# Notebook: a three-helix minibinder against a HEPN domain-containing protein

The target was a HEPN domain-containing protein from *Selenomonas* sp., possibly one domain of a longer chain. HEPN domains are compact helical folds.

Target sequence: MSGDETLLDIAKRNFVTAETMMKLVEADDGYLNVVGYHAEQAIELAIKHYLETHGIKYPMTHDISQLTARIPDEAMEPFEDIENSAANITNMEAKTRYIKNYRLSRRIVEKALHQAEGIIKWLANESAGDKDK

The site lay almost entirely on helices. One part was acidic, with Asp73, Glu80 and Glu83 close to the small residues Ala69 and Ser65. Another was basic, with Arg107 and Lys111, and the polar residues Asn84 and Asn88 also lined the surface.

The starting binder had 65 residues and met this site with helix 1 and helix 3. Glutamates on helix 1 faced the target's basic residues, while lysine and arginine on helix 3 faced its acidic ones. This design was the first baseline.

Starting binder: SEMTEEDKKEMREEYIPEVEKFAKKYGLDLDIEYLKSLEPGSPEQIKKFKAMAKQIRQAMRRAAQ

The two are predicted to dock like this:
Amino acid sequence: MSGDETLLDIAKRNFVTAETMMKLVEADDGYLNVVGYHAEQAIELAIKHYLETHGIKYPMTHDISQLTARIPDEAMEPFEDIENSAANITNMEAKTRYIKNYRLSRRIVEKALHQAEGIIKWLANESAGDKDK
Amino acid sequence: SEMTEEDKKEMREEYIPEVEKFAKKYGLDLDIEYLKSLEPGSPEQIKKFKAMAKQIRQAMRRAAQ
Repeated sequence: MSGDETLLDIAKRNFVTAETMMKLVEADDGYLNVVGYHAEQAIELAIKHYLETHGIKYPMTHDISQLTARIPDEAMEPFEDIENSAANITNMEAKTRYIKNYRLSRRIVEKALHQAEGIIKWLANESAGDKDK
Repeated sequence: SEMTEEDKKEMREEYIPEVEKFAKKYGLDLDIEYLKSLEPGSPEQIKKFKAMAKQIRQAMRRAAQ
């Protein structure tokens, strides 16, 4: 990873952080918010990586639905599950830093973690297949 | 695999209301009542939901221009 860093590299670090922090949830459910925050960052950065590497301009936003709206219809299939969850994922960044006694549900955090993992893996495979373009 | 009761609850309580919200926000005439009338988790409901999601995505793109 030394040298030329990508947004996908940064997304992977956020995913690993979220996955690691999930181990703390059993002792302190406040970590659900930490996991969700980093899962959102992983997903957001993964989408931005896709847009950037395909030459698609995108707004500087945390709003997942605004980012997925920039993906061409013919390329949407790997992102559809994330699009369906976009409001939940967006809220993992928007609501978790300052709102006291707010808790993300374990269900939506686990879902976001799996969505982050899935899209990161899909992008890594796409990059390997697209080397010769 | 088949939709679980939790998956059906998500469609009813989260995904369909979000489609309604975006339809209102972007002025789209989407037949939400028809979508709700379809068997939860059926291929027909899922296909219709995906079509509505596409219309919303396209409307969001237009508004951003």

Structures and verdicts alike were computed: they express predicted interface quality, and no experiment stands behind them.

## Glu18 to Phe with Lys50 to Arg

The first candidate carried two edits. On helix 1, Glu18 had rested against the target's Ala87; on helix 3, Lys50 had formed a salt bridge with Glu80. Phe removed a charge and added an aromatic ring, while Arg kept the positive charge.

By the model's reckoning, the double variant was a far weaker binder than the baseline, which stayed unchanged. No trustworthy placement emerged, so the new contacts could not be read. A large ring may have suited small Ala87 poorly, but the two edits could not be separated.

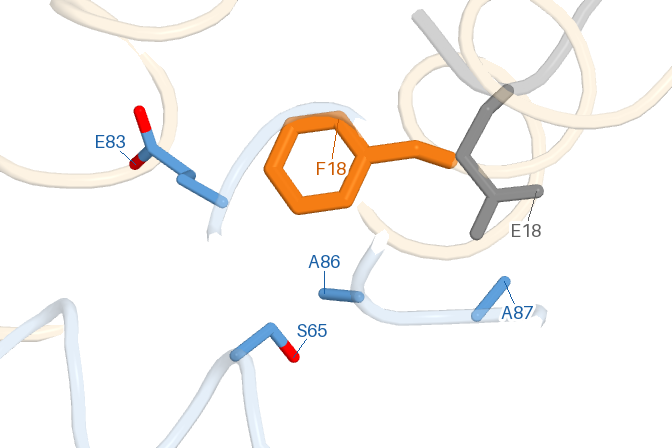
Close-up of Glu18 to Phe, with the old side chain gray, the new one orange and target residues, including Ala87 and Glu83, blue. Each close-up shows one of several predicted models, with close polar atoms joined by dashes; the description keeps to bonds found in a majority of the models.

## Phe49 to Met with Arg57 to Glu

Both edits fell on helix 3. Phe49 had packed against Asn84. Arg57 had lain against Ala69, Met76 and Glu83, with salt bridges to Asp73 and Glu83.

In this model, the pair appeared to leave the binder much worse at binding the target, and the baseline held. The predicted complex was too uncertain to give contacts. Glu57 would have put a negative charge near two target acids, so repulsion was a likely contributor.

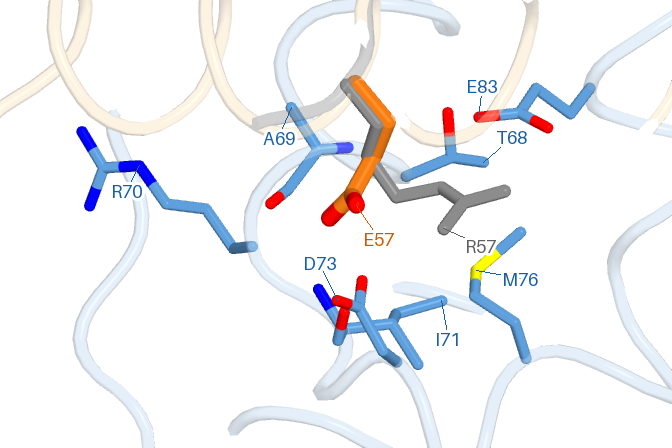
Close-up of Arg57 to Glu, laid onto the earlier design's pose, with the target's Asp73, Met76 and Glu83 among the residues drawn.

## Glu6 to Trp with Met60 to Ser

Glu6, on helix 1, had packed on Arg107 and paired with its charge. Met60, on helix 3, had covered Ser65, Gln66 and Ala69. The edits gave up a charge at one end and a greasy side chain at the other.

After both edits, the binder was predicted to show a large loss in affinity relative to the baseline, which was kept. The model found no dependable arrangement of the two chains. Ser60 was probably too small to replace methionine's packing, though Trp6 may have contributed.

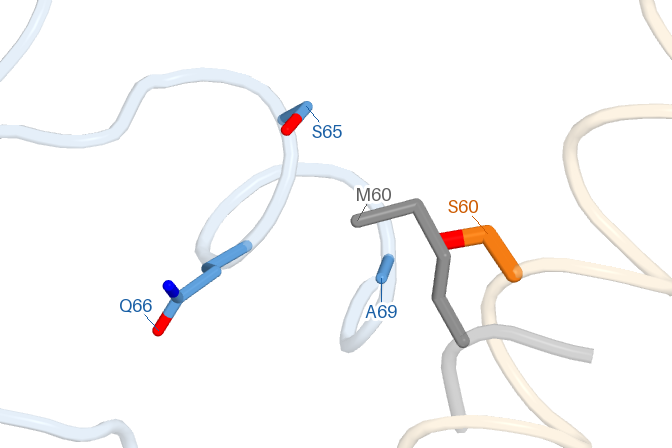
Close-up of Met60 to Ser beside the target's Ser65, Gln66 and Ala69.

## Arg57 to Met with Ala64 to Gly

Arg57 was again the main contact residue, packing on Ala69, Met76 and Glu83 and bridging to Asp73 and Glu83. Ala64, also on helix 3, had made only marginal contact with Arg70.

With these edits introduced, the predicted verdict for binding was severe impairment, and neither was carried forward. The interface could not be resolved with confidence. Methionine has length but no charge to offer Asp73 and Glu83; glycine, which tends to loosen helices, may also have hurt.

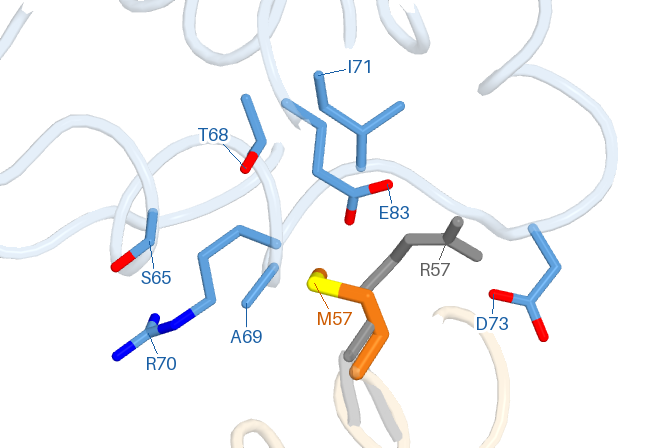
Close-up of Arg57 to Met, laid onto the earlier design's pose, with the target's Ala69, Asp73 and Glu83 among the residues drawn.

## Glu18 to Asp with Arg61 to Lys

Both edits preserved charge. Glu18 had packed on Ala87. Arg61, on helix 3, had packed on Ala69, hydrogen-bonded to its backbone and formed a salt bridge with Asp73.

By the model's reckoning, this variant was a far weaker binder than the baseline, which stood. It had no reliable predicted pose. Charge alone was evidently not enough to rescue the pair; lysine lacks arginine's broad, multiply bonding head group, which may have mattered at position 61.

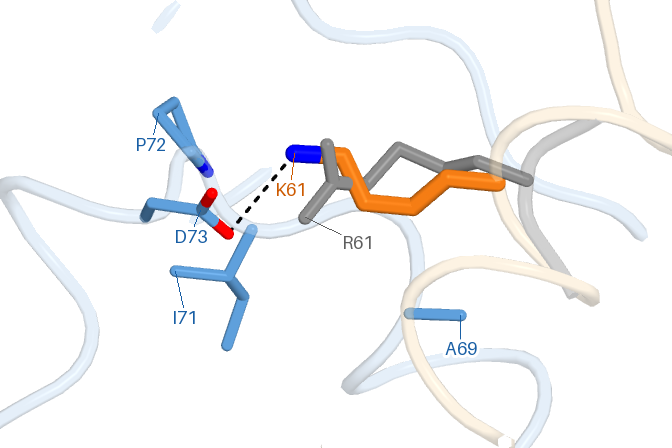
Close-up of Arg61 to Lys near the target's Ala69 and Asp73.

## Glu10 to Gln with Phe49 to Tyr

Glu10, on helix 1, had packed on Arg107 and formed salt bridges with both Arg107 and Lys111. Phe49 had packed on Asn84. Gln is close to Glu in size but neutral, and Tyr adds a hydroxyl to the ring.

In this model, the two edits appeared to leave the binder much worse at binding the target, and the baseline remained. No contacts could be assigned with confidence. Losing the negative charge opposite two basic residues was a plausible cause, with Tyr49's share unknown.

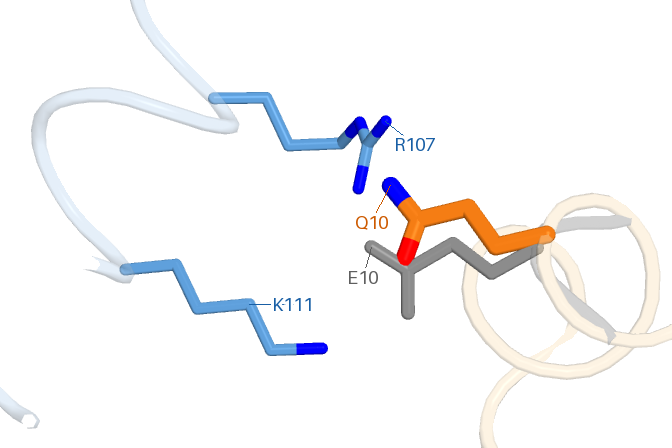
Close-up of Glu10 to Gln, laid onto the earlier design's pose, with the target's Arg107 and Lys111.

## Lys50 to Leu with Arg57 to Phe

These helix 3 edits removed two positive charges. Lys50 had bridged to Glu80, and Arg57 to Asp73 and Glu83, with added packing on Ala69 and Met76.

After the edits, the binder was predicted to show a large loss in affinity relative to the baseline, which was retained. The complex had no well-defined pose. Hydrophobic side chains could not balance the target's three acids, a likely reason for the failure.

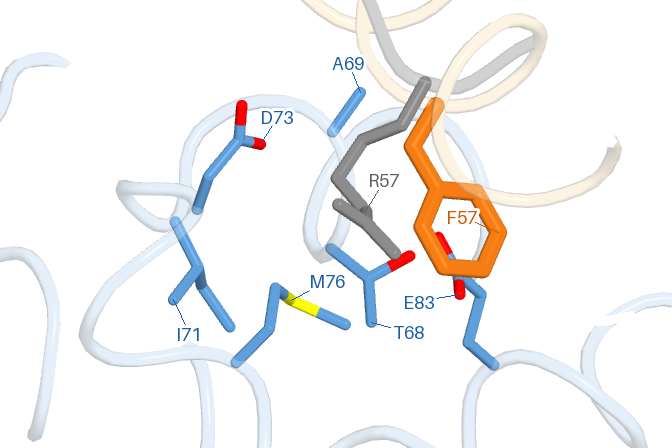
Close-up of Arg57 to Phe, laid onto the earlier design's pose, with the target's Asp73, Met76 and Glu83 among the residues drawn.

## Ala53 to Arg with Gln55 to Glu

Ala53, on helix 3, had only grazed Glu83, and Gln55 on the same helix had no lasting target contact. The candidate placed a long positive side chain at 53 and a negative one at 55.

With both edits introduced, the predicted verdict for binding was improvement, and both entered the new baseline. Arg53 packed on Glu83 and formed a salt bridge with it. Glu55 still touched nothing steadily, and Met60 lost its packing on Gln66. The new opposite-charge pairing probably helped, though the edits were not tested apart.

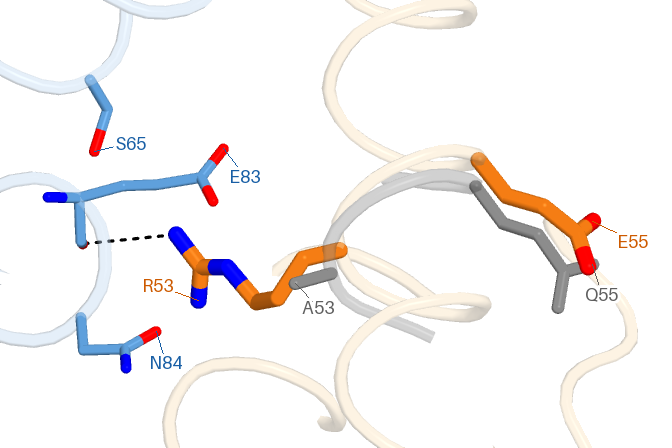
Close-up of Ala53 to Arg and Gln55 to Glu, with the target's Ser65, Glu83 and Asn84.

## Glu14 to Tyr with Tyr15 to Gln

On helix 1, Glu14 had hydrogen-bonded to Asn88 and bridged to Arg107. Its neighbor Tyr15 had packed on Asn84 and hydrogen-bonded to Lys111.

By the model's reckoning, this variant was a weaker binder than the baseline, which stayed in place. Tyr14 merely skimmed Asn88, and Gln15 kept the Asn84 packing but not the Lys111 bond. Glu18 gained packing on Ala87 and a hydrogen bond to its backbone, evidently too little to compensate for the lost polar contacts.

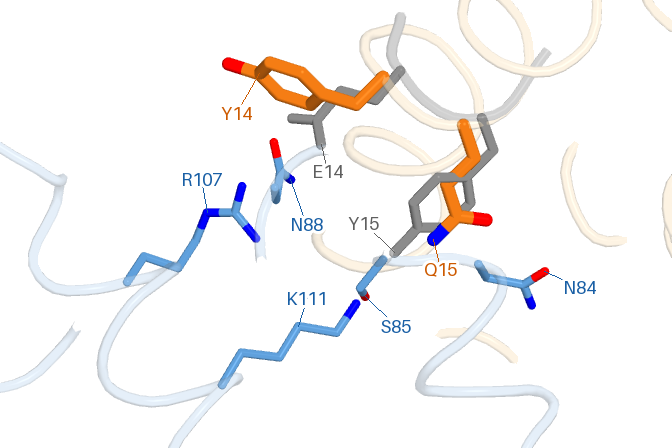
Close-up of Glu14 to Tyr and Tyr15 to Gln, with the target's Asn84, Asn88, Arg107 and Lys111 among the residues drawn.

## Tyr15 to Phe with Phe49 to Arg

Tyr15 had packed on Asn84 and hydrogen-bonded to Lys111; Phe49 had also packed on Asn84. One edit removed a hydroxyl, the other replaced a ring with a charged chain.

In this model, the pair appeared to leave the binder much worse at binding the target, so the baseline was unchanged. Phe15 hardly met Asn84, and Arg49 had no stable contact. Met60 regained Gln66, but Arg53 lost its salt bridge with Glu83. Weakened packing around Asn84 was a reasonable explanation.

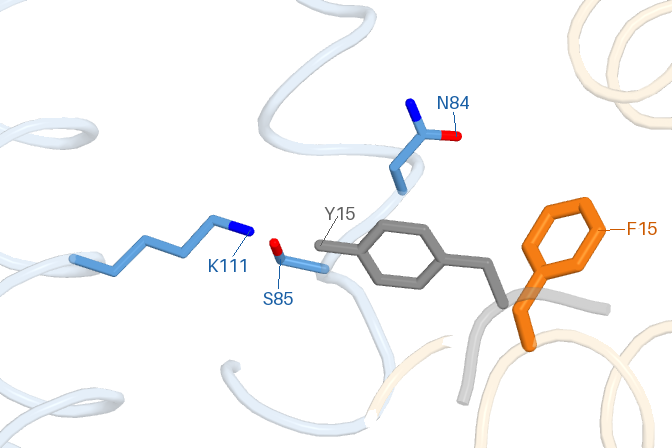
Close-up of Tyr15 to Phe, with the target's Asn84, Ser85 and Lys111.

## Lys54 to His with Arg57 to Phe

Lys54, on helix 3, had packed on Asp73. Arg57 had paired with Asp73 and Glu83 while packing on Ala69, Met76 and Glu83.

After these edits, the binder was predicted to show a large loss in affinity relative to the baseline, which was kept. Its pose was too poorly determined to interpret. Phe57 carries no charge and histidine is often neutral, so weaker pairing with the acids was likely.

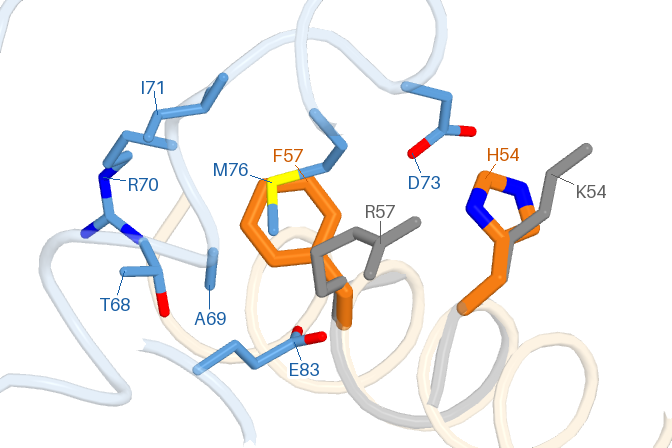
Close-up of Lys54 to His and Arg57 to Phe, laid onto the earlier design's pose, with the target's Asp73 and Glu83 among the residues drawn.

## Glu14 to Thr with Ala64 to His

Glu14 had held Asn88 by a hydrogen bond and Arg107 by a salt bridge. Ala64 had made slight contact with Arg70.

With these edits introduced, the predicted verdict for binding was severe impairment, and neither was adopted. Thr14 only brushed Asn88. His64 gained a hydrogen bond from its backbone to Arg70, and Asp7 bridged to Arg107, but Lys54 lost Asp73 and Arg57 lost its packing on Glu83. Thr14's shorter, neutral side chain probably could not replace glutamate.

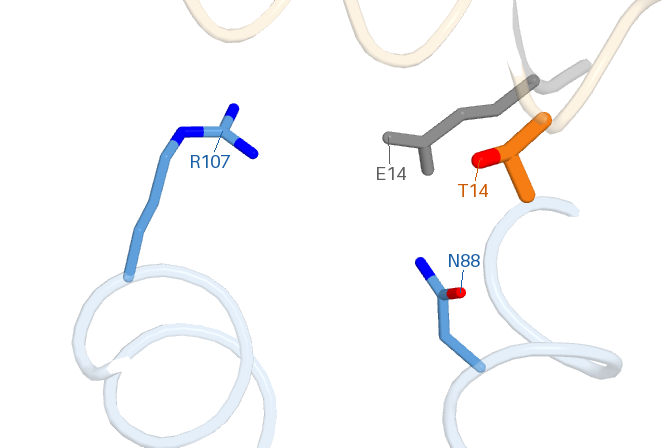
Close-up of Glu14 to Thr, with the target's Asn88 and Arg107.

## Glu14 to Arg with Lys50 to Asn

Glu14 had the same two partners, Asn88 and Arg107. Lys50 had packed on Glu80 and formed a salt bridge with it. The edits reversed one charge and removed another.

By the model's reckoning, this variant was a far weaker binder than the baseline, which survived. No firm placement was obtained. Arg14 would have faced the target's Arg107 with like charge, and Asn50 could not form a salt bridge with Glu80; either may have contributed.

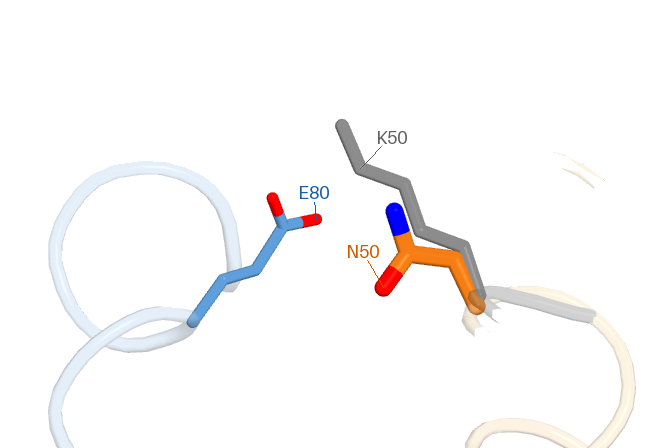
Close-up of Lys50 to Asn, laid onto the earlier design's pose, with the target's Glu80.

## Arg53 to His with Met60 to Ser

Arg53 had packed on and bridged to Glu83. Met60 had packed on Ser65 and Ala69. Both replacements were smaller.

In this model, the edits appeared to leave the binder much worse at binding the target, and the baseline stood. The predicted interface was not dependable enough to read. Reduced reach and packing offered a likely reason, without showing which edit mattered more.

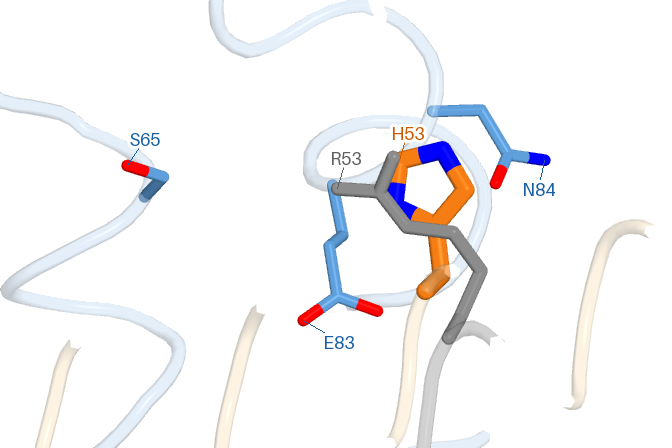
Close-up of Arg53 to His, with the target's Ser65, Glu83 and Asn84.

## Tyr15 to Phe with Arg53 to Lys

Tyr15 had contacted Asn84 and Lys111, and Arg53 had packed on and bridged to Glu83. These were modest changes: a lost hydroxyl and a swap of positive side chains.

After both edits, the binder was predicted to show a large loss in affinity relative to the baseline, which remained. Phe15 packed on Asn88 instead, and Lys53 kept its packing but not the salt bridge. Asp7 gained Arg107 and Met60 gained Gln66, while Glu14 lost its bridge to Arg107. The missing polar contacts probably outweighed the gains.

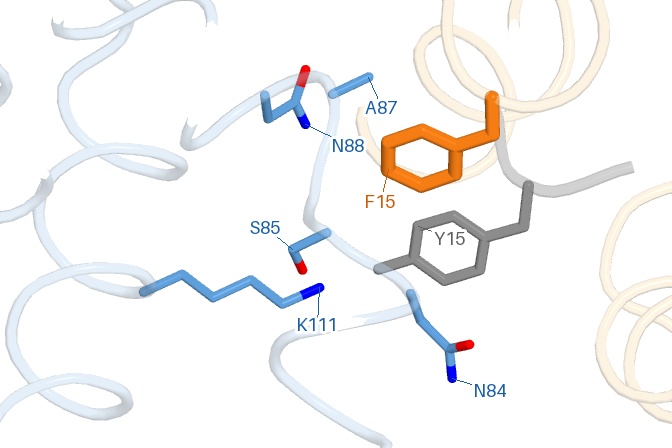
Close-up of Tyr15 to Phe, with the target's Asn84, Asn88 and Lys111 among the residues drawn.

## Phe22 to Leu with Lys54 to Arg

Phe22, on helix 1, had lightly touched Ser65. Lys54 had packed on Asp73. Leu was a smaller hydrophobic residue, and Arg retained the positive charge.

With the two edits introduced, the predicted verdict for binding was improvement, and both joined the baseline. Leu22 had no steady contact, while Arg54 packed on Asp73 as lysine had. The listed contacts did not explain the gain, though Arg54 at least kept a favorable charge beside an acid.

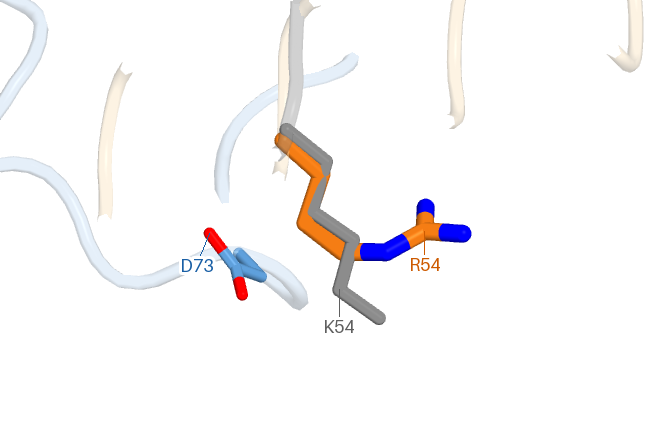
Close-up of Lys54 to Arg, with the target's Asp73.

## Glu10 to Gln with Arg53 to Asn

Glu10 had formed salt bridges with Arg107 and Lys111; Arg53 had packed on and bridged to Glu83. Both edits exchanged charge for a neutral amide.

By the model's reckoning, this variant was a far weaker binder than the baseline, which was not replaced. Gln10 kept only a hydrogen bond to Lys111, and Asn53 packed on Glu83 without a salt bridge. Loss of charge pairing on both helices was the likely reason.

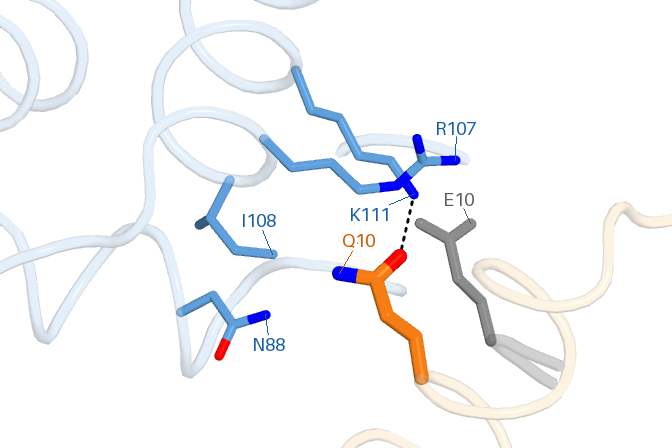
Close-up of Glu10 to Gln, with the target's Arg107 and Lys111 among the residues drawn.

## Tyr15 to Leu with Ala64 to Ile

Tyr15 had packed on Asn84 and hydrogen-bonded to Lys111. Ala64 had barely reached Arg70. Both edits introduced branched hydrophobic side chains.

In this model, the pair appeared to leave the binder much worse at binding the target, and the baseline was final. Leu15 still packed on Asn84 but lost Lys111. Ile64 packed on Arg70 and Glu18 on Ala87, yet Arg57 lost its packing on Glu83. The new hydrophobic contact probably did not repay the polar losses.

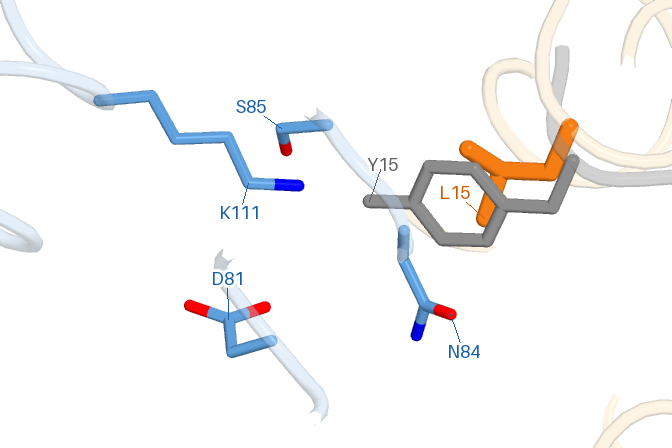
Close-up of Tyr15 to Leu, with the target's Asn84 and Lys111 among the residues drawn.

## The final design

The overall best carried Ala53 to Arg, Gln55 to Glu, Phe22 to Leu and Lys54 to Arg. It was predicted to be a far better binder than the start, with a confident modelled interface.

Final binder: SEMTEEDKKEMREEYIPEVEKLAKKYGLDLDIEYLKSLEPGSPEQIKKFKAMRREIRQAMRRAAQ

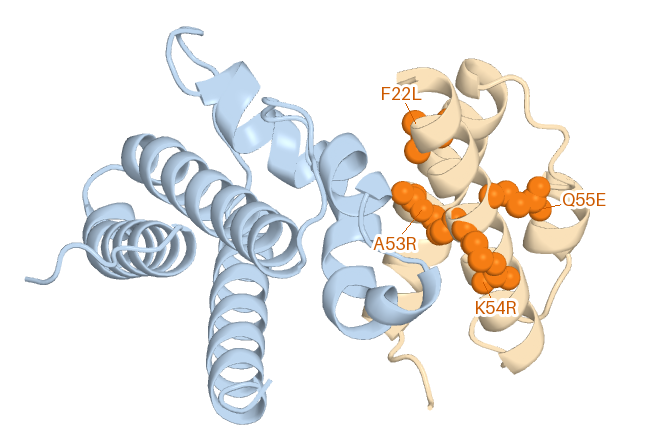
The whole final complex, with the target pale blue, the binder pale orange and the side chains that differ from the start shown as orange spheres.

## What this target wants from a binder

The predictions favored charge complementarity across two helices. On helix 1, the binder's Glu10 and Glu14 met the target's Arg107, with Glu10 also reaching Lys111 and Glu14 reaching Asn88. Negative side chains suited both positions; every neutral or positive replacement came in a losing pair. Tyr15 appeared to need both its ring and its hydroxyl, since Phe, Gln and Leu all accompanied losses.

On helix 3, positive side chains suited positions 50, 53, 54, 57 and 61, opposite Glu80, Glu83 and Asp73. Arginine looked especially suitable at 53, 57 and 61. At 54 it arrived with a gain, but alongside Leu22, so its own effect remained unproven. Positive charge was not sufficient by itself: Lys50 to Arg, Arg53 to Lys and Arg61 to Lys all belonged to failed pairs. Met60 supplied packing over Ser65 and Ala69 that serine probably could not, and Phe49 favored an aromatic fit against Asn84, though Tyr49 also appeared in a losing pair.

The predictions advised against acidic or uncharged side chains at 57, loss of charge at 10, 14 or 53, and trading polar contacts for extra greasy ones at the edge. Because edits always came in pairs, these remain well-supported suspicions, not isolated effects.